The starting design was an antibody Fv modelled against a Rieske domain-containing protein from Alcanivoracaceae, where it sat across a patch of strands and loops.

Target sequence: MTRGAFLFQRLLRLDQLHDGLKARFRLGRHELLLVCVGTEVFILDARCPHAGADLGRGSLSGYQLRCPGHGQTFDVRAGGRAGQPARYPVVYDGQWLGVEL

Starting design: VH: QVQLVQSGAEVKKPGSSVKVSCKASGGTFSNLIISWVRQAPGQGLEYLGYIFNLLDITRYNQKFKGRVTITADKSTSTAYMELSSLRSEDTAVYYCARKDYDPSTGTTTDYWGQGTMVTVSS VL: DVVMTQSPLSLPVTLGQPASISCRSSQSVLFTDGTNYLYWFQQRPGQSPRRLIYKASNRDSGVPDRFSGSGSGTDFTLKISRVEAEDVGVYYCMQDYEMPPTFGQGTKLEIK

Folding the sequences together gives this model.
Amino acid sequence: MTRGAFLFQRLLRLDQLHDGLKARFRLGRHELLLVCVGTEVFILDARCPHAGADLGRGSLSGYQLRCPGHGQTFDVRAGGRAGQPARYPVVYDGQWLGVEL
Amino acid sequence: QVQLVQSGAEVKKPGSSVKVSCKASGGTFSNLIISWVRQAPGQGLEYLGYIFNLLDITRYNQKFKGRVTITADKSTSTAYMELSSLRSEDTAVYYCARKDYDPSTGTTTDYWGQGTMVTVSS
Amino acid sequence: DVVMTQSPLSLPVTLGQPASISCRSSQSVLFTDGTNYLYWFQQRPGQSPRRLIYKASNRDSGVPDRFSGSGSGTDFTLKISRVEAEDVGVYYCMQDYEMPPTFGQGTKLEIK
Repeated sequence: MTRGAFLFQRLLRLDQLHDGLKARFRLGRHELLLVCVGTEVFILDARCPHAGADLGRGSLSGYQLRCPGHGQTFDVRAGGRAGQPARYPVVYDGQWLGVEL
Repeated sequence: QVQLVQSGAEVKKPGSSVKVSCKASGGTFSNLIISWVRQAPGQGLEYLGYIFNLLDITRYNQKFKGRVTITADKSTSTAYMELSSLRSEDTAVYYCARKDYDPSTGTTTDYWGQGTMVTVSS
Repeated sequence: DVVMTQSPLSLPVTLGQPASISCRSSQSVLFTDGTNYLYWFQQRPGQSPRRLIYKASNRDSGVPDRFSGSGSGTDFTLKISRVEAEDVGVYYCMQDYEMPPTFGQGTKLEIK
């Protein structure tokens, strides 16, 4: 997936980031899940690719995100691979963190 | 009881560089944005840039065209601002400012250094 | 850059009377979650700036309740319900919605 010249979509302020943060966003048709593990930030599709459960309601332990529907665990670092939630590049602008969609 | 203590006043010649330090004492929050702001004599406030300590992200006001560099030493809780290719219009008091965010209460606290006078004269 | 315009630039006030300072931004500083990224600072003579109000209407800790902020989008107001002698100084609004953060010109509050 190429980074497009589309609009930067602001999600949250940098100072809101902390280890263990899990936050859900809706941007039009996109349902996104932001996860912070240590100093790493991941933005994923909020819907489980298997059954569409809301991963935002799942548990996060280290890099492991547990689907609340069937208990399937996803490593957030593997996002965007086959069978994993889609992953979106994190974009920073000013004091904002977001995505380009 | 956070205090920000800046390095002392400096007199510089045009074309040289200055590096101002800002040492924090105290503070219990991990998500720190350390900003630099200047104030020319009798003038208002002008933002230079920041460093976000958690992710080592820096951003600068484009007005300075790469003349500003902001760094931090996490082990000493010290931020630095270096301004190069100095001009007489860079004469100002330079402030560091720190914003602490408390996720347990959702409140923020703002702290400012005492300021560092930088005079650029030939 | 977002231009912040304050009014008035000079504000002589009688002790015990109210004061009001306007700040207008050249574009909205309101985020989709309802947060306005607008701040008020006080700079007493010879001192560093001090934040009074964050996110348009929230007082910082230790700021007296005679200070209040209001407004949304592009129009904001700082009010002091009863001016005291220690309120002398210059007041700045600031936005940090867009990079770079920008300040208003300042409003000098003096006691008549």

The heavy chain laid its CDR-H2 over target L14, L17 and Y92, while the light chain met target W96 with aromatic side chains. Light-chain D96 and E98 formed salt bridges with target R13 and R10, respectively. Numbering is sequential along each chain and follows no antibody scheme.

Every structure and outcome here was computed, and none was measured in an experiment. Each variant was compared with the parent sequence, the best design up to that point, and its substitutions were kept only if it ranked higher.

## Variant 1: three aromatic positions

Heavy-chain F52M and Y101K with light-chain F31I were predicted to weaken binding greatly. Heavy-chain F52 had rested on target L14 and D15, heavy-chain Y101 on target D15, and light-chain F31 on target R10 and W96. The variant could not be placed reliably, so its contacts were unknown. Removing three rings at once may have cost too much packing surface.

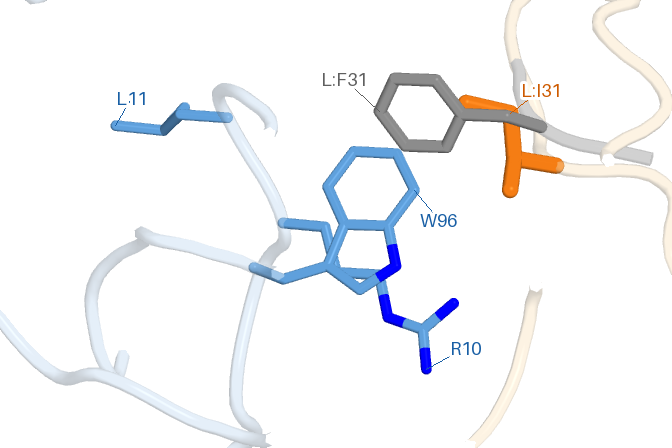
Light-chain F31I, with the old side chain in gray, the new one in orange and target R10, L11 and W96 in blue. The close-ups each come from a single predicted structure, whose polar contacts are dashed; the text counts only contacts that most of the models share.

## Variant 2: heavy-chain position 55

Heavy-chain L55V ranked higher and was kept. Leucine had reached target L17, T39 and Y92, whereas valine touched only Y92. However, heavy-chain I33 now met target L14, heavy-chain L54 met target T39, and heavy-chain R59 hydrogen-bonded to the backbone of target Y92. The shorter side chain probably let its neighbours settle closer.

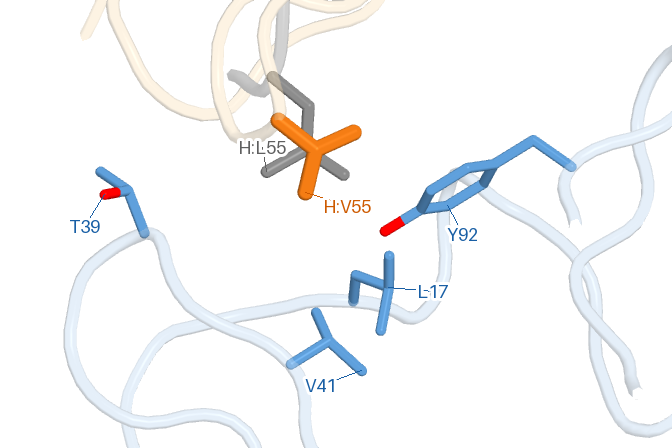
Heavy-chain L55V beside target L17, T39, V41 and Y92.

## Variant 3: CDR-H2 and two light-chain loops

Combining heavy-chain L54F and D56G with light-chain L30V and Y97F gave a predicted gain, and all four were carried forward. Heavy-chain F54 retained the leucine's contacts with target L17 and T39 and extended to H18 and C36. Light-chain F97 gave up the tyrosine's hydrogen bond and packing with target R10 but held on to W96. The other two positions made no lasting contact. Broader coverage by heavy-chain F54 was a plausible contributor, though it was not tested alone.

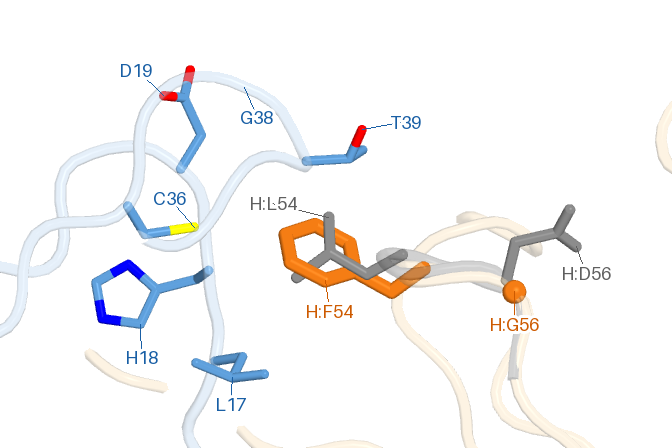
Heavy-chain L54F and D56G near target L17, H18, C36 and T39.

## Variant 4: heavy-chain positions 32, 52 and 53

Heavy-chain L32Y, F52N and N53S left the ranking about where it was. Positions 32 and 53 stayed off the target, and the asparagine at 52 kept contact with target L14 but not L17. Heavy-chain N31 gained hydrogen bonds to the backbone of both those leucines, while heavy-chain I33 lost target L14 and D15 and heavy-chain F54 lost target C36. New polar bonds and lost packing may have cancelled.

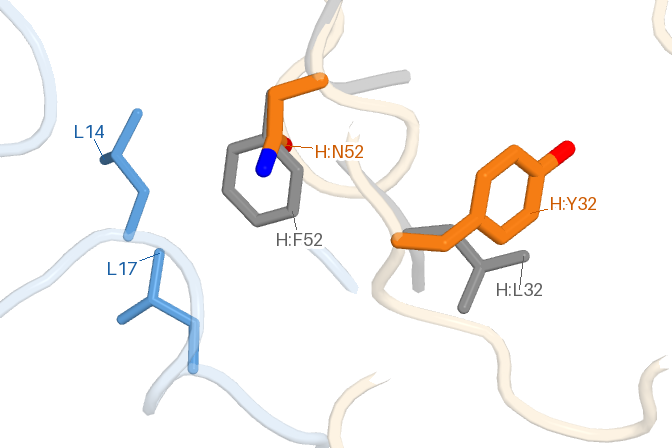
Heavy-chain F52N and L32Y with target L14 and L17.

## Variant 5: CDR-H2 and both CDR3 loops

A large predicted loss followed heavy-chain F52W, Y101H and P103L with light-chain F97W. The tryptophans reached further, adding target Y92 from the heavy chain and target R10 from the light chain, and heavy-chain L103 still met target H18. Yet heavy-chain H101 lacked the tyrosine's contact with target Q16, and heavy-chain I33, Y50 and V55 parted from target D15, Q95 and Y92, respectively. The bulkier rings may have displaced their neighbours, but no single cause was isolated.

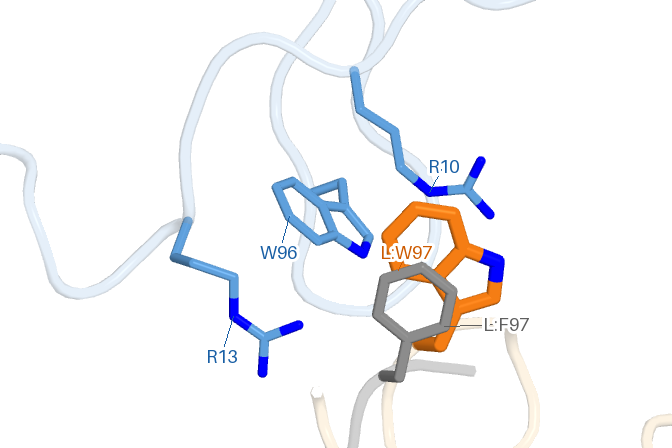
Light-chain F97W beside target R10, R13 and W96.

## Variant 6: heavy-chain positions 33, 34 and 52

Heavy-chain I33T, I34D and F52N were predicted to strengthen binding and entered the parent sequence. Heavy-chain I33 had lain against target L14 and D15, and heavy-chain F52 against target L14 and L17. Their replacements only grazed D15 and L14, respectively, and position 34 remained out of contact.

In exchange, heavy-chain N31 hydrogen-bonded to the backbone of target L14 and L17 and leaned on D15. Smaller neighbours apparently gave its amide access to the loop. The same bonds had appeared in variant 4 without a gain, so the surrounding residues probably mattered too.

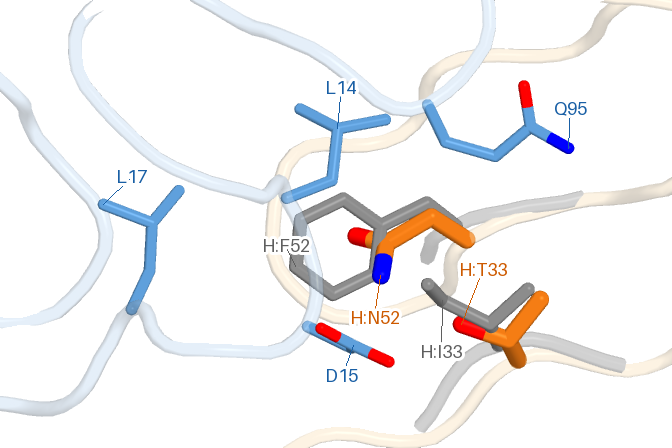
Heavy-chain I33T and F52N facing target L14, D15, L17 and Q95.

## Variant 7: light-chain position 31

Light-chain F31W made no appreciable difference to predicted binding. Tryptophan lay against target R10 and W96 just as phenylalanine had, and its larger ring found no new partner.

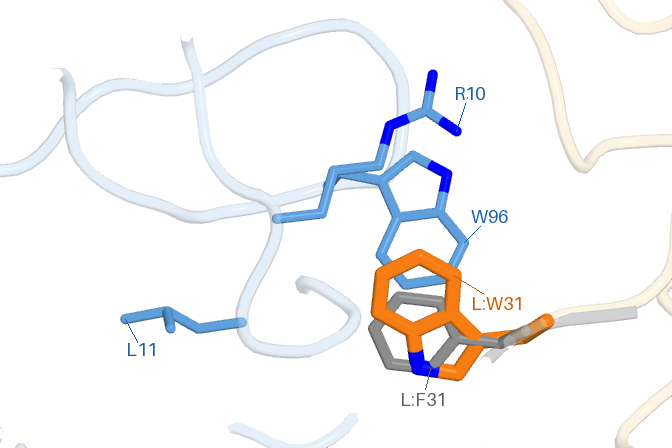
Light-chain F31W next to target R10, L11 and W96.

## Variant 8: light-chain positions 32 and 101

With light-chain T32S and P101A, the design ranked level with the parent sequence. Position 32 did not engage the target in either form. Alanine dropped the proline's contact with target Q95, while heavy-chain N52 settled against target L14. The proline contact therefore seemed dispensable.

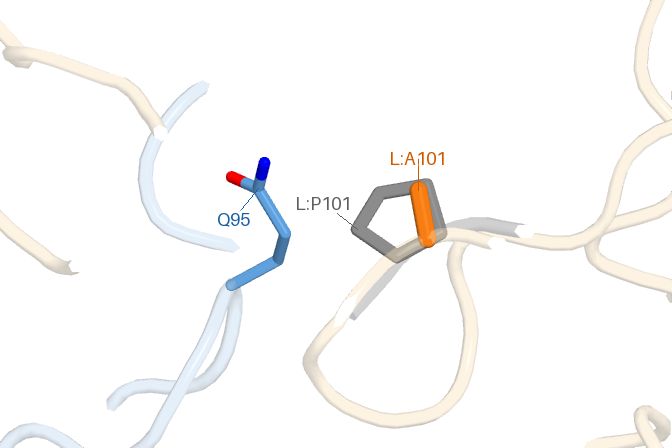
Light-chain P101A and target Q95.

## Variant 9: light-chain position 32

On its own, light-chain T32S was also neutral in the ranking. Neither threonine nor serine made a persistent contact, so the deleted methyl group had no evident role at the interface.

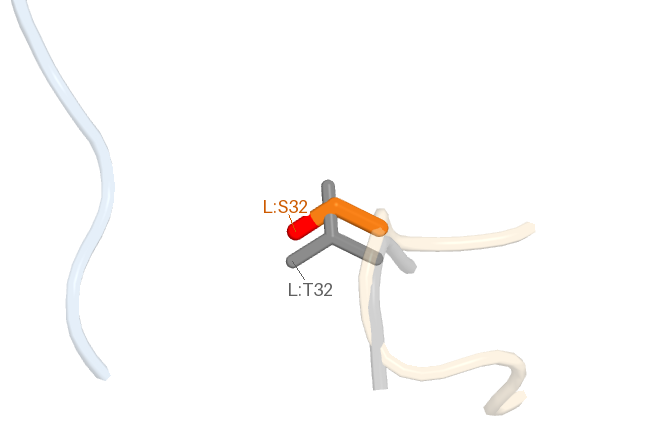
Light-chain T32S, with no target residue near enough to be drawn.

## Variant 10: CDR-H2 and CDR-L3

Heavy-chain N52F with light-chain F97Y and P101A ranked lower. The restored phenylalanine covered target L14, D15 and L17, the tyrosine regained its hydrogen bond to target R10, and the alanine again left target Q95. Meanwhile, heavy-chain N31 lost its bond to the backbone of target L14 and its contact with D15. Since light-chain P101A had been tolerated in variant 8, the reversions were likelier causes, perhaps because the heavy-chain ring crowded the approach of N31.

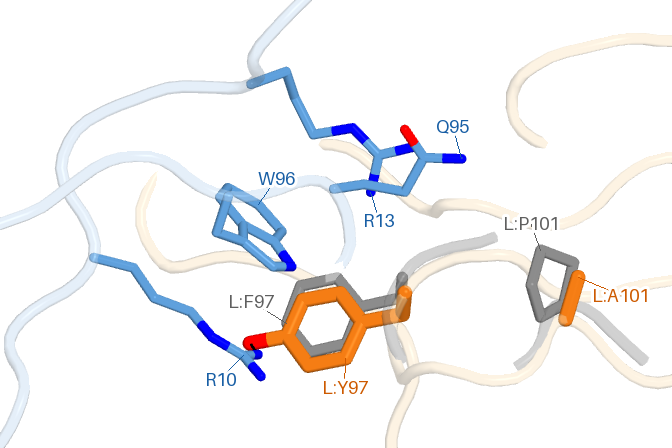
Light-chain F97Y and P101A among target R10, R13, Q95 and W96.

## Variant 11: CDR-H1, CDR-H3 and CDR-L1

Predicted binding fell sharply with heavy-chain N31H and Y101K plus light-chain Y37D. Histidine made none of the asparagine's bonds to the target backbone. Lysine exchanged ring packing on target D15 and Q16 for a hydrogen bond to the D15 backbone. Aspartate formed a salt bridge with target R13 and a hydrogen bond to Q95, but abandoned the packing against R13 and W96, and light-chain D96 lost its backbone hydrogen bond with target R13. The new polar contacts apparently could not repay these combined losses.

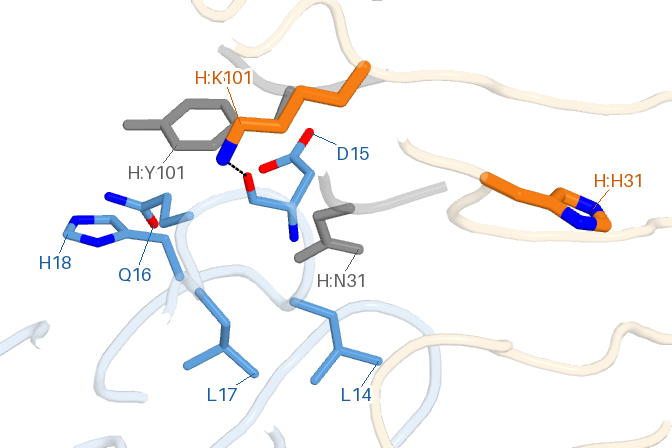
Heavy-chain Y101K and N31H along target L14, D15, Q16, L17 and H18.

## Variant 12: light-chain position 37

Light-chain Y37F ranked about the same as the parent sequence. Phenylalanine preserved the packing against target R13 and W96, suggesting that the ring sufficed here and the hydroxyl added little.

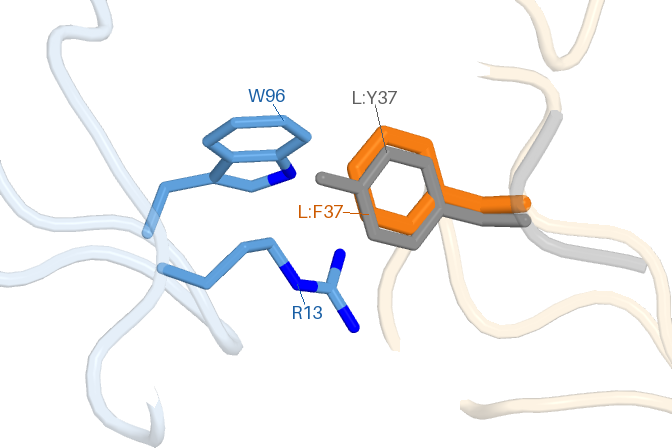
Light-chain Y37F beside target R13 and W96.

## Variant 13: heavy-chain position 50

Heavy-chain Y50L brought neither a predicted gain nor a loss. Tyrosine had contacted target L14 and G94 and hydrogen-bonded to the G94 backbone, whereas leucine met Q95. Heavy-chain N52 and R59 took up contact with target L14 and G94, respectively, which may have compensated.

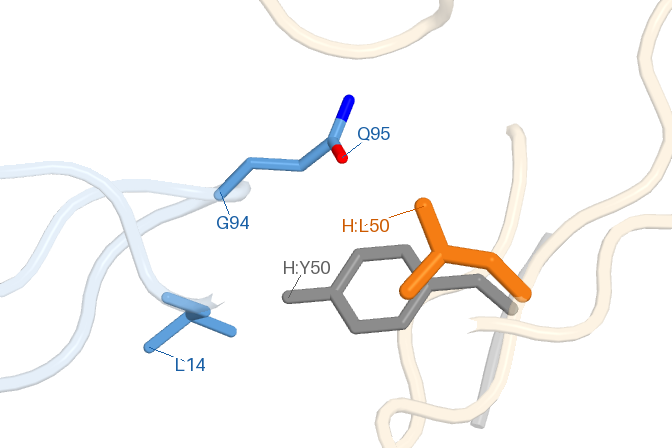
Heavy-chain Y50L near target L14, G94 and Q95.

## Variant 14: four loops

The ranking held steady with heavy-chain F54L and T109S and light-chain V30L and P101A. Heavy-chain L54 kept target L17 and T39 but fell short of H18 and C36, and light-chain A101 released target Q95. The other two positions stayed clear of the target. In this setting the ring at heavy-chain 54 was not essential, a caution against crediting it alone for variant 3.

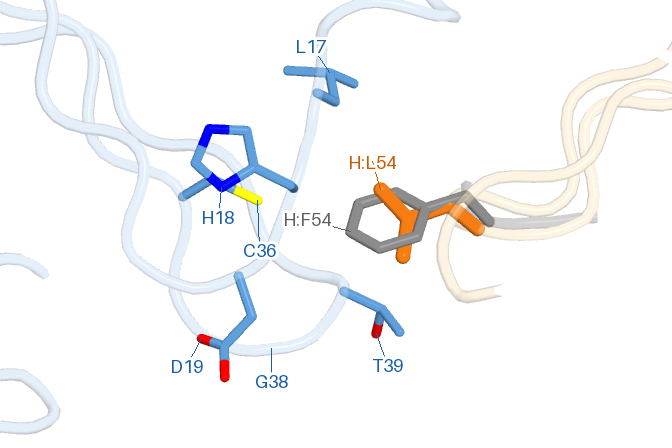
Heavy-chain F54L facing target L17, H18, C36 and T39.

## Variant 15: light-chain position 39

Light-chain Y39F left predicted binding essentially unchanged. Tyrosine had only brushed target R13, so little seemed to be at stake when phenylalanine lost that contact.

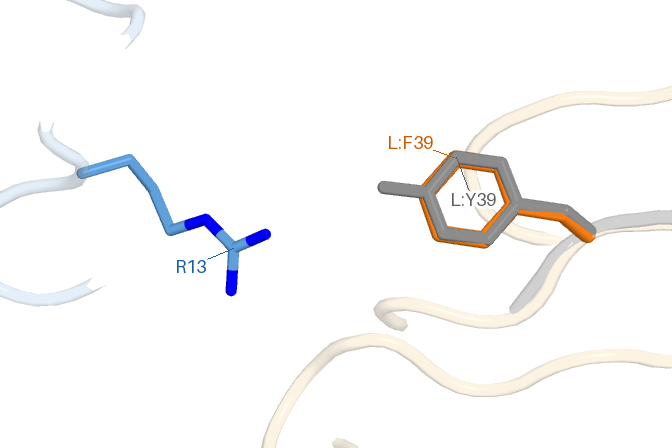
Light-chain Y39F and target R13.

## Variant 16: aliphatic side chains

Heavy-chain Y50L, K99V and P103V with light-chain Y37V ranked far lower. Heavy-chain L50 again traded target L14 and G94 for Q95, heavy-chain V99 lost a marginal contact with target D15, and heavy-chain V103 stayed on target H18. Light-chain V37 reached target W96 but no longer R13. Because heavy-chain Y50L alone had been neutral, the other substitutions or their combination were the likelier cause. As in variant 11, a large predicted loss accompanied removal of the ring at light-chain 37, though neither variant isolated it.

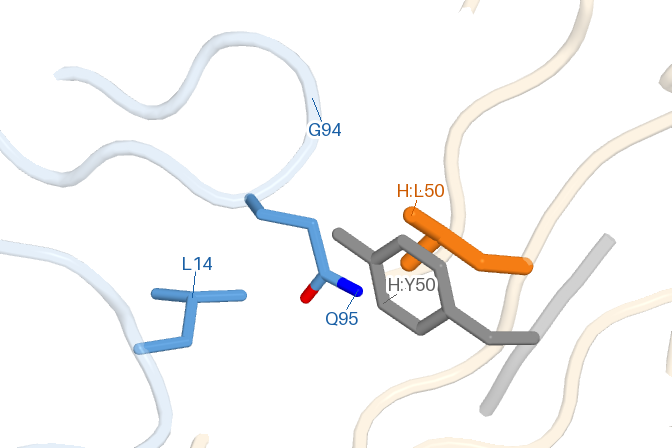
Heavy-chain Y50L with target L14, G94 and Q95.

## Variant 17: heavy-chain positions 32 and 50

Heavy-chain L32Y and Y50F produced a predicted gain, and both were kept. Position 32 remained out of contact. Phenylalanine could not hydrogen-bond to the backbone of target G94, but it preserved the packing on L14 and G94 and added Q95. Light-chain D96 gained a hydrogen bond to target Q95, heavy-chain N52 closed on target L14, and heavy-chain R59 shifted from the backbone of target Y92 to G94, while heavy-chain N31 lost touch with target D15. Removing the hydroxyl may have allowed a closer fit, although the two substitutions were not separated here.

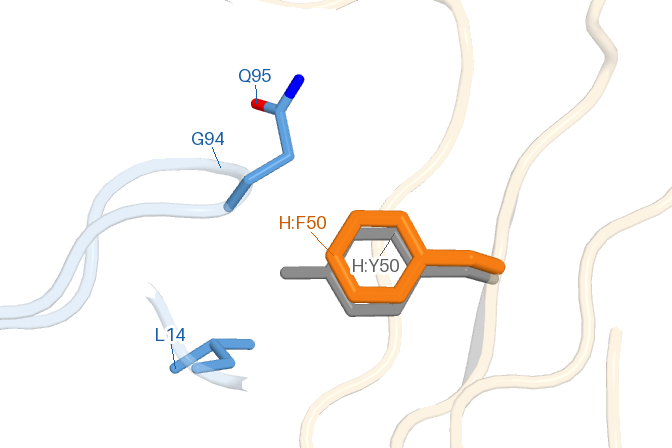
Heavy-chain Y50F beside target L14, G94 and Q95.

## The resulting design

Variant 17 was the best design overall and ranked far above the start. It carried heavy-chain L32Y, I33T, I34D, Y50F, F52N, L54F, L55V and D56G, together with light-chain L30V and Y97F.

Final design: VH: QVQLVQSGAEVKKPGSSVKVSCKASGGTFSNYTDSWVRQAPGQGLEYLGFINNFVGITRYNQKFKGRVTITADKSTSTAYMELSSLRSEDTAVYYCARKDYDPSTGTTTDYWGQGTMVTVSS VL: DVVMTQSPLSLPVTLGQPASISCRSSQSVVFTDGTNYLYWFQQRPGQSPRRLIYKASNRDSGVPDRFSGSGSGTDFTLKISRVEAEDVGVYYCMQDFEMPPTFGQGTKLEIK

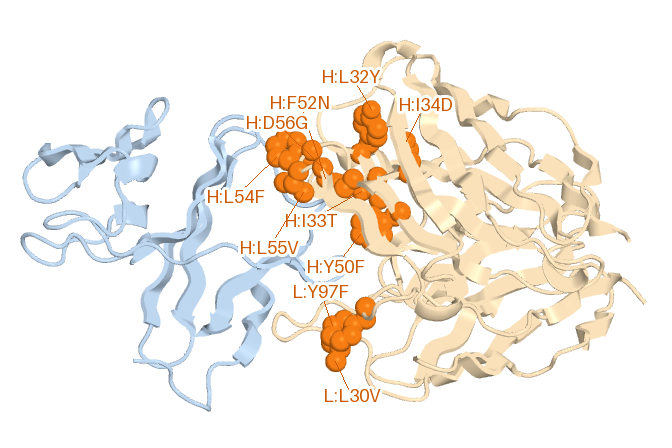
The whole final complex, with the target in pale blue, the binder in pale orange and side chains that differ from the start as orange spheres.

## What the target wants from a binder

The predictions favored hydrophobic cover over target L14, L17, Y92 and G94, supplied by heavy-chain F50, F54, V55 and I57. Valine outranked leucine at heavy-chain 55, while leucine was tolerated at 50 and 54. Along the target loop from L14 to H18, the favored arrangement had heavy-chain N31 bonding to the backbone, small polar residues at heavy-chain 33 and 52, and heavy-chain Y101 and P103 resting on target D15, Q16 and H18.

On the light-chain side, the best-ranked designs kept aromatic rings at 31, 37 and 97 around target W96, with no evident need for hydroxyls. Light-chain D96 and E98 paired with target R13 and R10, although these acids were never varied.

The predictions argued against combinations that replaced the tyrosine at heavy-chain 101 or removed the ring at light-chain 37, even when a salt bridge resulted. Enlarging phenylalanine to tryptophan brought no predicted benefit. Overall, they favored side chains that covered the target's nonpolar surface while leaving their neighbours room to reach its backbone.